# Reshaping a nanobody against pectin degradation protein KdgF

The target is pectin degradation protein KdgF from Armatimonadota.

Target sequence: MDATLFRWNEVAEDNPIPLLTRRTVKGERMMAARVRLEPGCVVAEHRHESEQIAVVLSGHVRWGLGEKGTPGFRYQEMRGGEVMVLPSNFPHSLEVYEAAEIIDFLTPIGPMGVDSQKS

Starting nanobody, numbered sequentially along the chain: QVQLQESGGGLVQAGGSLRLSCAASGSTFPFKLMGWYRQAPGKLRELVAAIFDDGYAYYADSVKGRFTISRDNAKNTVYLQMNSLKAEDTAVYYCNARLIVRGRVDDYWGQGTQVTVSS

Computed backbone of the complex, before any changes:
Amino acid sequence: MDATLFRWNEVAEDNPIPLLTRRTVKGERMMAARVRLEPGCVVAEHRHESEQIAVVLSGHVRWGLGEKGTPGFRYQEMRGGEVMVLPSNFPHSLEVYEAAEIIDFLTPIGPMGVDSQKS
Amino acid sequence: QVQLQESGGGLVQAGGSLRLSCAASGSTFPFKLMGWYRQAPGKLRELVAAIFDDGYAYYADSVKGRFTISRDNAKNTVYLQMNSLKAEDTAVYYCNARLIVRGRVDDYWGQGTQVTVSS
Repeated sequence: MDATLFRWNEVAEDNPIPLLTRRTVKGERMMAARVRLEPGCVVAEHRHESEQIAVVLSGHVRWGLGEKGTPGFRYQEMRGGEVMVLPSNFPHSLEVYEAAEIIDFLTPIGPMGVDSQKS
Repeated sequence: QVQLQESGGGLVQAGGSLRLSCAASGSTFPFKLMGWYRQAPGKLRELVAAIFDDGYAYYADSVKGRFTISRDNAKNTVYLQMNSLKAEDTAVYYCNARLIVRGRVDDYWGQGTQVTVSS
């Protein structure tokens, strides 16, 4: 197995939900998804096996952390330069206030929340 | 079916104030985002201010501290209070409402209202 170079501008882009485009690079054990989000984008509450590290490069977003309606639920706003760690199977949601760019790292490779959203 | 009606534009002297209103009709769902854009002659339409259904508001840098956006969700109406007006604020102001339903994004626009700031 050898090292492989990817250039973001050459990676295929998809649009899994409205107001969100994504480019994904997959290794053997982990993946990186570079995501562009427009104001009003909503990723509904979900969870997944993969641990996720979300690096907000720019913009303004609000996470819903935990299961809504339970005592542990809270909102957390994030802006450029901030990083969120979402543990395996931790419920979370996202709302976009100002146009944002995020790189999401997931391990192991698996579906992201946007892959489970109805469209 | 969705219609947006702006009001409140007109002629005002520099340093003065105006309050714009935009009432939306014809939607059975609340608008996620409402806002104001403006277009001066020979320029592109630009964002002035926008406000989410939860009250989060954001502004163009050129109007921060002078303009205040607010909304009345029960009336589906968005307001723009414009204080300390400058000649550079002269433009047609357009109301925008964004509806997000079942993975679809619909943008609606008003016809525009003229704001003219005399020196």

Every structure and binding outcome here is a computed prediction, with no affinity measurement behind it.

## Round 1: aspartate in place of Tyr56

We begin in the binder's CDR2, where Tyr56 rests against target His60 and Tyr97 and hydrogen-bonds to His60 and Glu98. With aspartate, predicted binding is reduced, and no reliable pose emerges. The short acid probably cannot replace the ring, and it may repel Glu98.

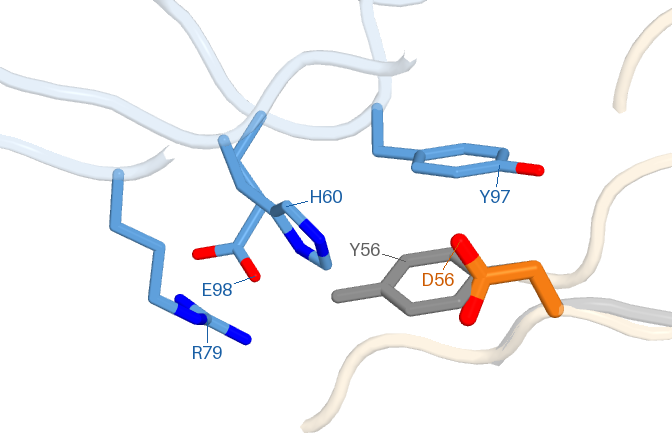
Aspartate in place of Tyr56 near target His60, Tyr97 and Glu98, with the old side chain gray, the new orange and the target blue. In every panel, a dashed line is a polar contact in that particular model; a bond that most other predictions lack is treated as absent in the text.

## Round 2: threonine in place of Phe52, methionine of Asp54, asparagine of Tyr56, arginine of Tyr58

Phe52 lies against target Pro39, Gly40 and Tyr97. Asp54 forms a salt bridge with target Arg62 and a hydrogen bond with Tyr97, while the binder's two tyrosines meet target Glu98. This variant ranks worse and cannot be placed confidently. Three rings and a charge pair disappear together, so we cannot single out a cause.

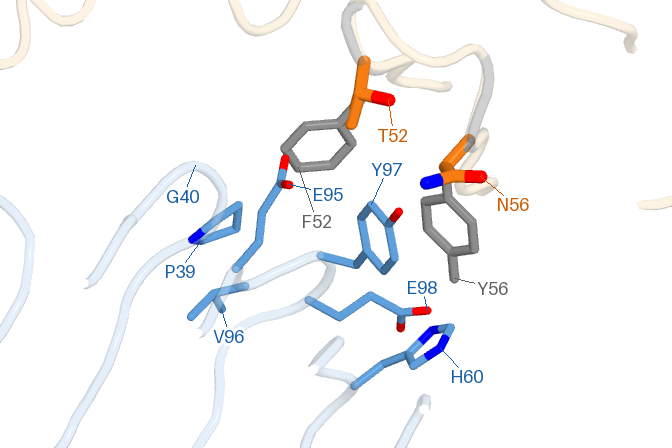
Threonine in place of Phe52 and asparagine of Tyr56, near target Pro39, His60 and Tyr97.

## Round 3: threonine in place of Lys32, tryptophan of Tyr56, lysine of Tyr58, leucine of Val105

Lys32, in CDR1, pairs with target Glu95, and Val105, in CDR3, touches target Pro18 and Leu19. Both tyrosines still have their original contacts. The substitutions are expected to reduce affinity, and the pose is uncertain. Keeping a ring at position 56 does not rescue this combination.

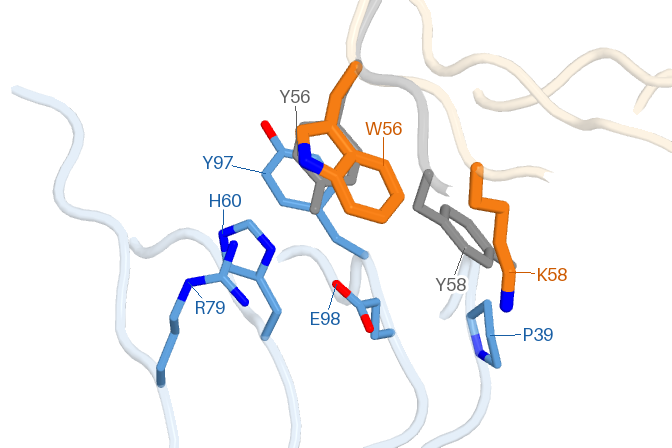
Tryptophan in place of Tyr56 and lysine of Tyr58, near target His60, Tyr97 and Glu98.

## Round 4: isoleucine in place of Leu33, threonine of Phe52, leucine of Val105

Leu33 and Phe52 share target Pro39, while Val105 sits by target Pro18 and Leu19. Predicted binding is reduced, with no dependable pose. Losing the phenyl ring is the biggest chemical change and a plausible cause, though it is not isolated.

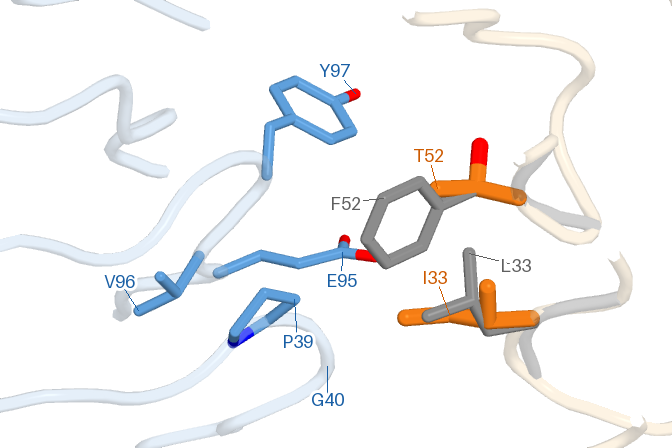
Isoleucine in place of Leu33 and threonine of Phe52, near target Pro39, Gly40 and Tyr97.

## Round 5: asparagine in place of Asp54, tyrosine of Arg98, proline of Gly103, serine of Arg104

Asp54 holds target Arg62. In CDR3, Arg98 leans on target Leu19 and hydrogen-bonds to the Pro39 backbone, while Gly103 and Arg104 graze target Pro18. The design ranks worse, and its placement is unresolved. Neutralizing the aspartate or stiffening the loop could each be responsible.

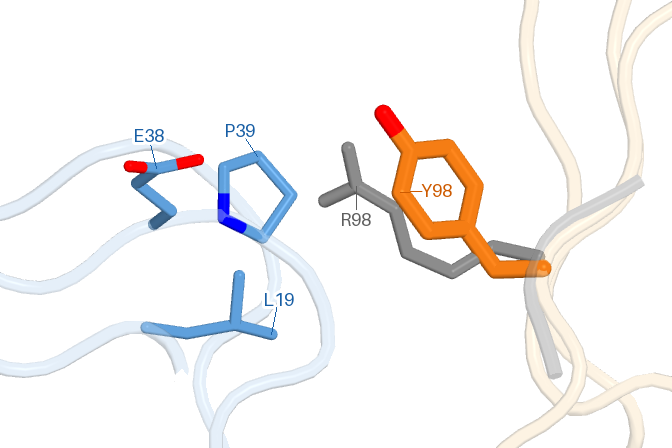
Tyrosine in place of Arg98, near target Leu19 and Pro39.

## Round 6: valine in place of Lys32, methionine of Tyr56, tryptophan of Arg98

These three residues make polar links to target Glu95, His60, Glu98 and the Pro39 backbone. Replacing them is expected to reduce affinity, so the starting design remains the incumbent, our best so far. No trustworthy pose appears, perhaps because greasier side chains cannot reproduce those links.

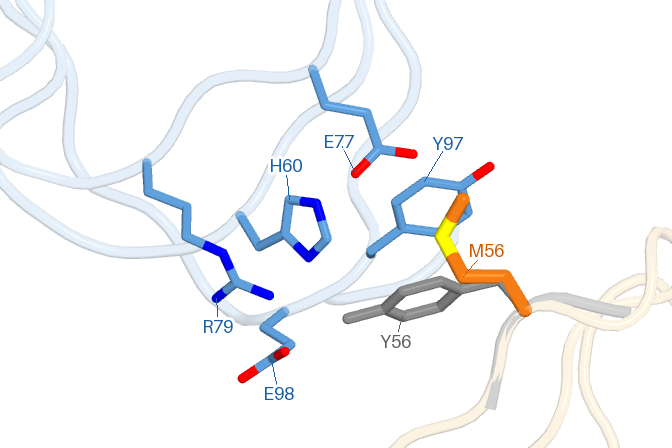
Methionine in place of Tyr56, near target His60, Tyr97 and Glu98.

## Round 7: serine in place of Phe29

Phe29, in CDR1, has no consistent contact with the target. Predicted binding is greatly improved, and this becomes the incumbent.

Serine makes no consistent contact either, but the pose shifts. Leu33 gains target Gly40, and Lys32 approaches the like charges of target Arg62 and Lys68. Tyr56 loses its hydrogen bond to target His60, Tyr58 leaves Glu98, and Arg98 releases the Pro39 backbone. These contacts do not explain the gain. Perhaps removing the bulky ring lets CDR1 settle differently.

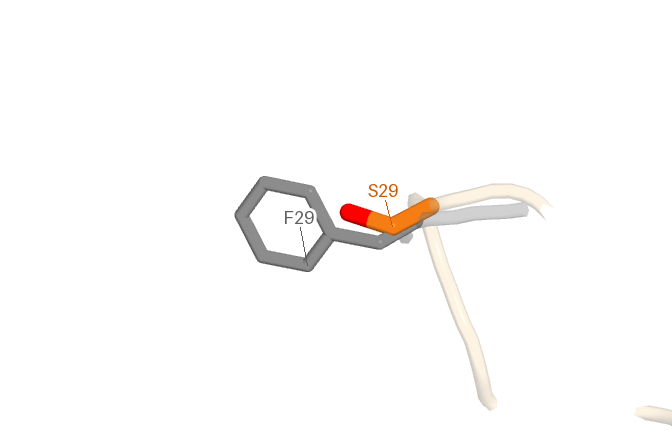
Serine in place of Phe29, with no target residue close enough to draw.

## Round 8: phenylalanine in place of Asp54

Asp54 keeps its links to target Arg62 and Tyr97, although the acidic Glu77 is close. The variant ranks far worse. It binds in a different modelled pose, with phenylalanine simply lying against Tyr97. Packing apparently cannot pay for the lost salt bridge and hydrogen bond.

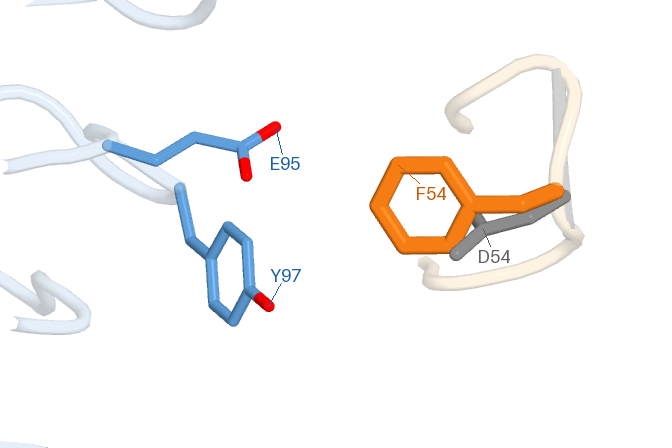
Phenylalanine in place of Asp54, near target Glu95 and Tyr97.

## Round 9: isoleucine in place of Arg98, valine of Ile100, tyrosine of Asp106

Back in CDR3, Arg98 now hydrogen-bonds to the backbone of target Gly40. Ile100 brushes target Val42 and Ala44, and Asp106 has no regular partner. Together, the substitutions are expected to enhance affinity greatly, and we carry all three forward.

Ile98 lightly touches target Val42, which Val105 leaves. Val100 settles against target Ala44, and Tyr106 makes no lasting contact. Compact nonpolar side chains may suit this nonpolar patch, but none can take the credit alone.

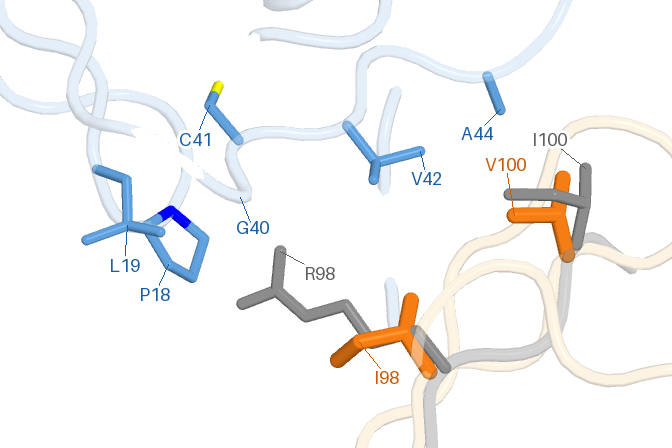
Isoleucine in place of Arg98 and valine of Ile100, near target Gly40, Val42 and Ala44.

## Round 10: threonine in place of Tyr58, alanine of Val100, histidine of Gly103

Tyr58 now covers target Pro39 and Gly40 and hydrogen-bonds to their backbone. Val100 meets target Ala44, and Gly103 skims Ala44, Glu45 and Gln117. Predicted binding is sharply reduced.

Thr58 keeps only Pro39, and Ala100 hardly reaches the target. His103 meets target His46, and Arg102 gains a backbone hydrogen bond with target Glu45. Those additions seemingly fail to offset the thinner packing.

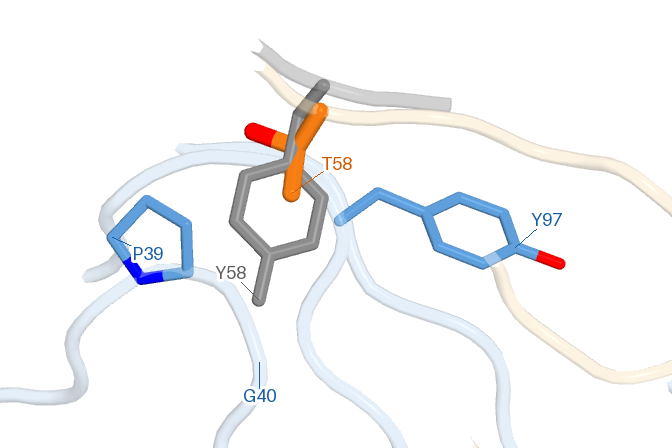
Threonine in place of Tyr58, near target Pro39, Gly40 and Tyr97.

## Round 11: tyrosine in place of Lys32 and Phe52, arginine of Tyr56, leucine of Val105

Lys32 pairs with target Glu95 and hydrogen-bonds to Tyr75. Phe52 lies along the target strand from Glu95 to Tyr97, Tyr56 meets target His60, Tyr97 and Glu98, and Val105 touches Ala44. This combination ranks far worse and yields no convincing pose. Several anchors change at once, so the cause stays open.

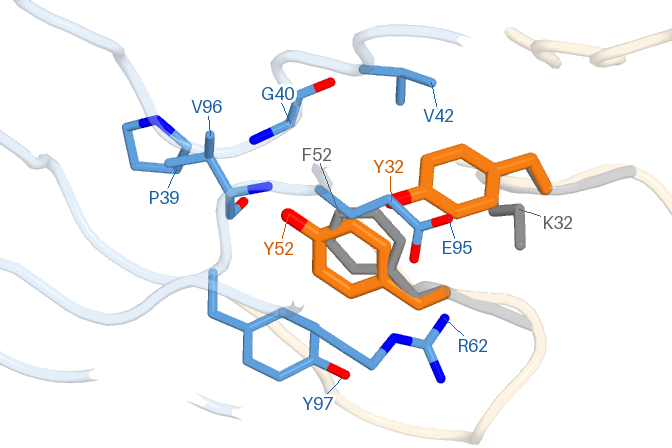
Tyrosine in place of Lys32 and Phe52, near target Arg62, Glu95 and Tyr97.

## Round 12: glutamate in place of Asp54 and Arg104, threonine of Tyr58

Asp54 engages target Arg62 and Tyr97, Tyr58 covers Pro39 and Gly40, and Arg104 grazes Ala44 and Lys118. Predicted binding is essentially unchanged, and the incumbent stays.

Glu54 preserves both polar links, though near target Glu95, and Glu104 remains peripheral. Thr58 hydrogen-bonds to the target's Tyr97 backbone, Tyr56 regains its bond to His60, and Val105 reaches Gln117. Keeping an acid at 54 seems to preserve what matters. Thr58 is tolerated here, so we should hesitate to blame it for round 10.

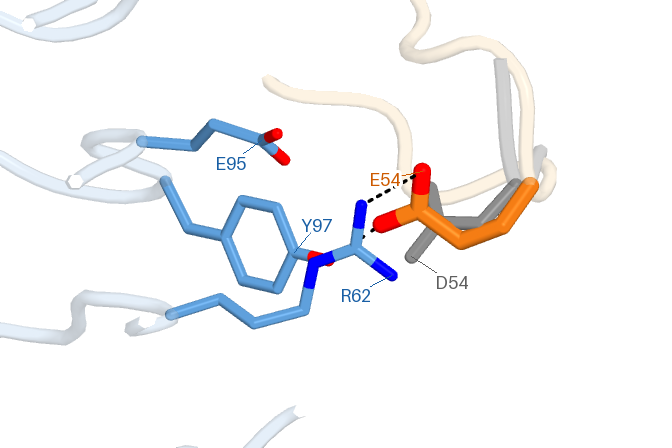
Glutamate in place of Asp54, near target Arg62, Glu95 and Tyr97.

## Round 13: alanine in place of Asp54, arginine of Val105, asparagine of Tyr106

Asp54 again starts paired with target Arg62, Val105 rests on target Ala44, and Tyr106 has no fixed partner. We see a large reduction in predicted binding. Ala54 only brushes target Arg62 and Tyr97, Arg105 hydrogen-bonds to the Val42 backbone, and Asn106 stays unengaged. The missing acid is the likeliest cause, given round 8.

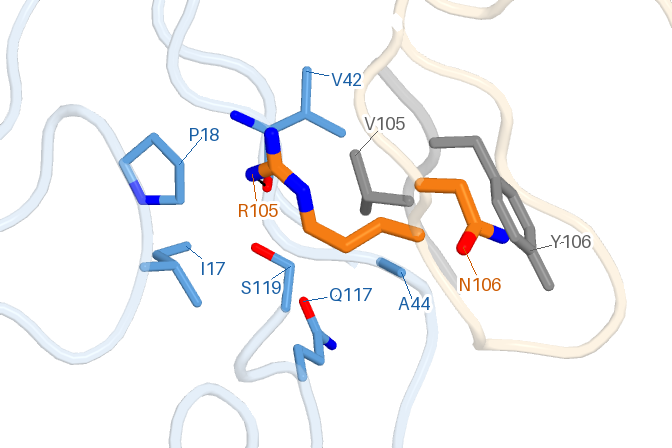
Arginine in place of Val105 and asparagine of Tyr106, near target Val42, Ala44 and Gln117.

## Round 14: arginine in place of Tyr56

Tyr56 sits against target His60 and Tyr97, hydrogen-bonding to Glu98. Arginine is expected to reduce affinity severely, and no clear pose is found. Since both charges have now fared poorly here on their own, the site probably favors tyrosine's particular ring and hydroxyl. This substitution could also account for round 11.

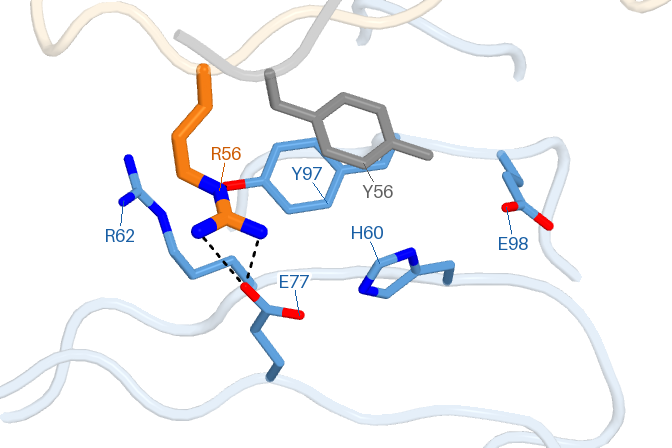
Arginine in place of Tyr56, near target His60, Tyr97 and Glu98.

## Round 15: arginine in place of Lys32

Lys32 reaches target Glu95 and Tyr75, close to the positive Arg62 and Lys68. Although the charge is retained, the design ranks far worse, without a credible pose. The broader guanidinium group may fit badly among those positive neighbors.

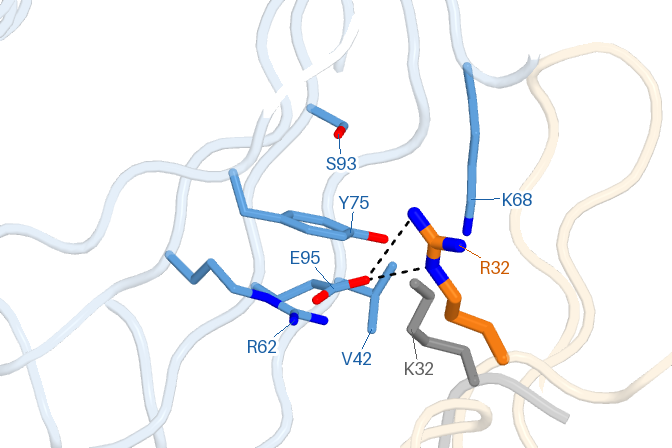
Arginine in place of Lys32, near target Arg62, Lys68, Tyr75 and Glu95.

## Round 16: valine in place of Leu33, glutamate of Asp53, alanine of Val101, leucine of Arg104

Leu33 touches target Gly40, and Asp53 pairs with target Arg62 near Glu95. Val101 has no stable contact, and Arg104 skims target Ala44 and Lys118. Predicted binding is improved, giving us a new incumbent with all four substitutions.

Val33 keeps Gly40, while Glu53 and Ala101 make no persistent contact. Leu104 lies against target Gln117 and Ser119, Val105 forms a backbone hydrogen bond with Gln117, and Tyr106 reaches Ser119. This closer fit to the target's tail may outweigh the costs: Lys32 loses its Tyr75 bond and Glu95 packing, and Asp54 nears Glu95.

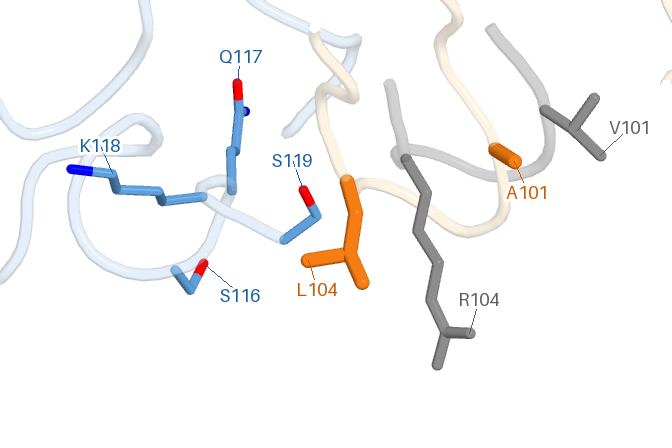
Leucine in place of Arg104 and alanine of Val101, near target Gln117, Lys118 and Ser119.

## Round 17: valine in place of Asp54, threonine of Gly103, histidine of Tyr106

Asp54 retains target Arg62 and Tyr97, Gly103 grazes Ala44, Ser116 and Gln117, and Tyr106 rests on Ser119. The variant ranks far worse. Val54 merely touches Arg62, and Thr103 stays marginal. His106 adds a hydrogen bond to target Ser119, but Val105 loses one. Removing the acid is again the leading suspect.

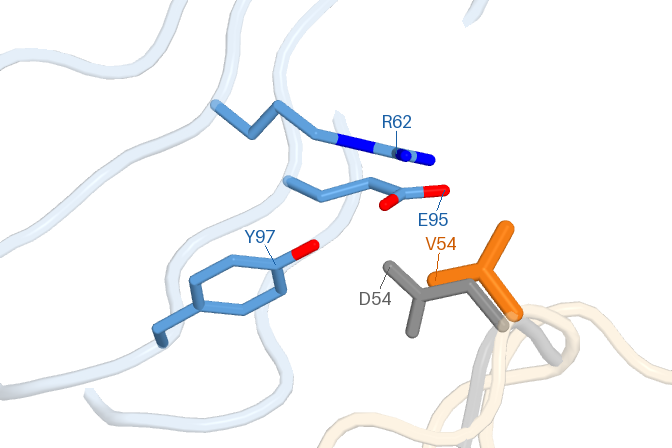
Valine in place of Asp54, near target Arg62, Glu95 and Tyr97.

## What this target wants

The best design comes from round 16 and ranks far better than the start, with a confidently predicted interface.

Final sequence: QVQLQESGGGLVQAGGSLRLSCAASGSTSPFKVMGWYRQAPGKLRELVAAIFEDGYAYYADSVKGRFTISRDNAKNTVYLQMNSLKAEDTAVYYCNAILVARGLVYDYWGQGTQVTVSS

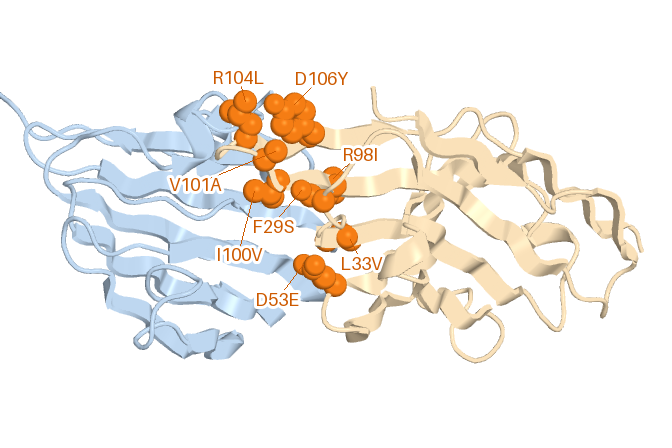
The final complex, with the target pale blue, the binder pale orange and the side chains that differ from the start as orange spheres.

The predictions favor a CDR2 anchor around target Tyr97: an acid at binder position 54 to pair with target Arg62, and tyrosine at 56 to meet target His60 and Glu98. Phe52 packs alongside, though it was never changed alone. Position 58, by target Pro39, appears more forgiving.

In CDR1, they favor serine over phenylalanine at 29 and lysine over arginine at 32. In CDR3, they favor aliphatic side chains at 98 and 100 against target Val42 and Ala44, with Leu104, the Val105 backbone and Tyr106 along the target's tail. Those CDR3 preferences rest on grouped substitutions.

Above all, the predictions argue against removing the charge at 54, replacing Tyr56, or assuming that arginine can stand in for Lys32.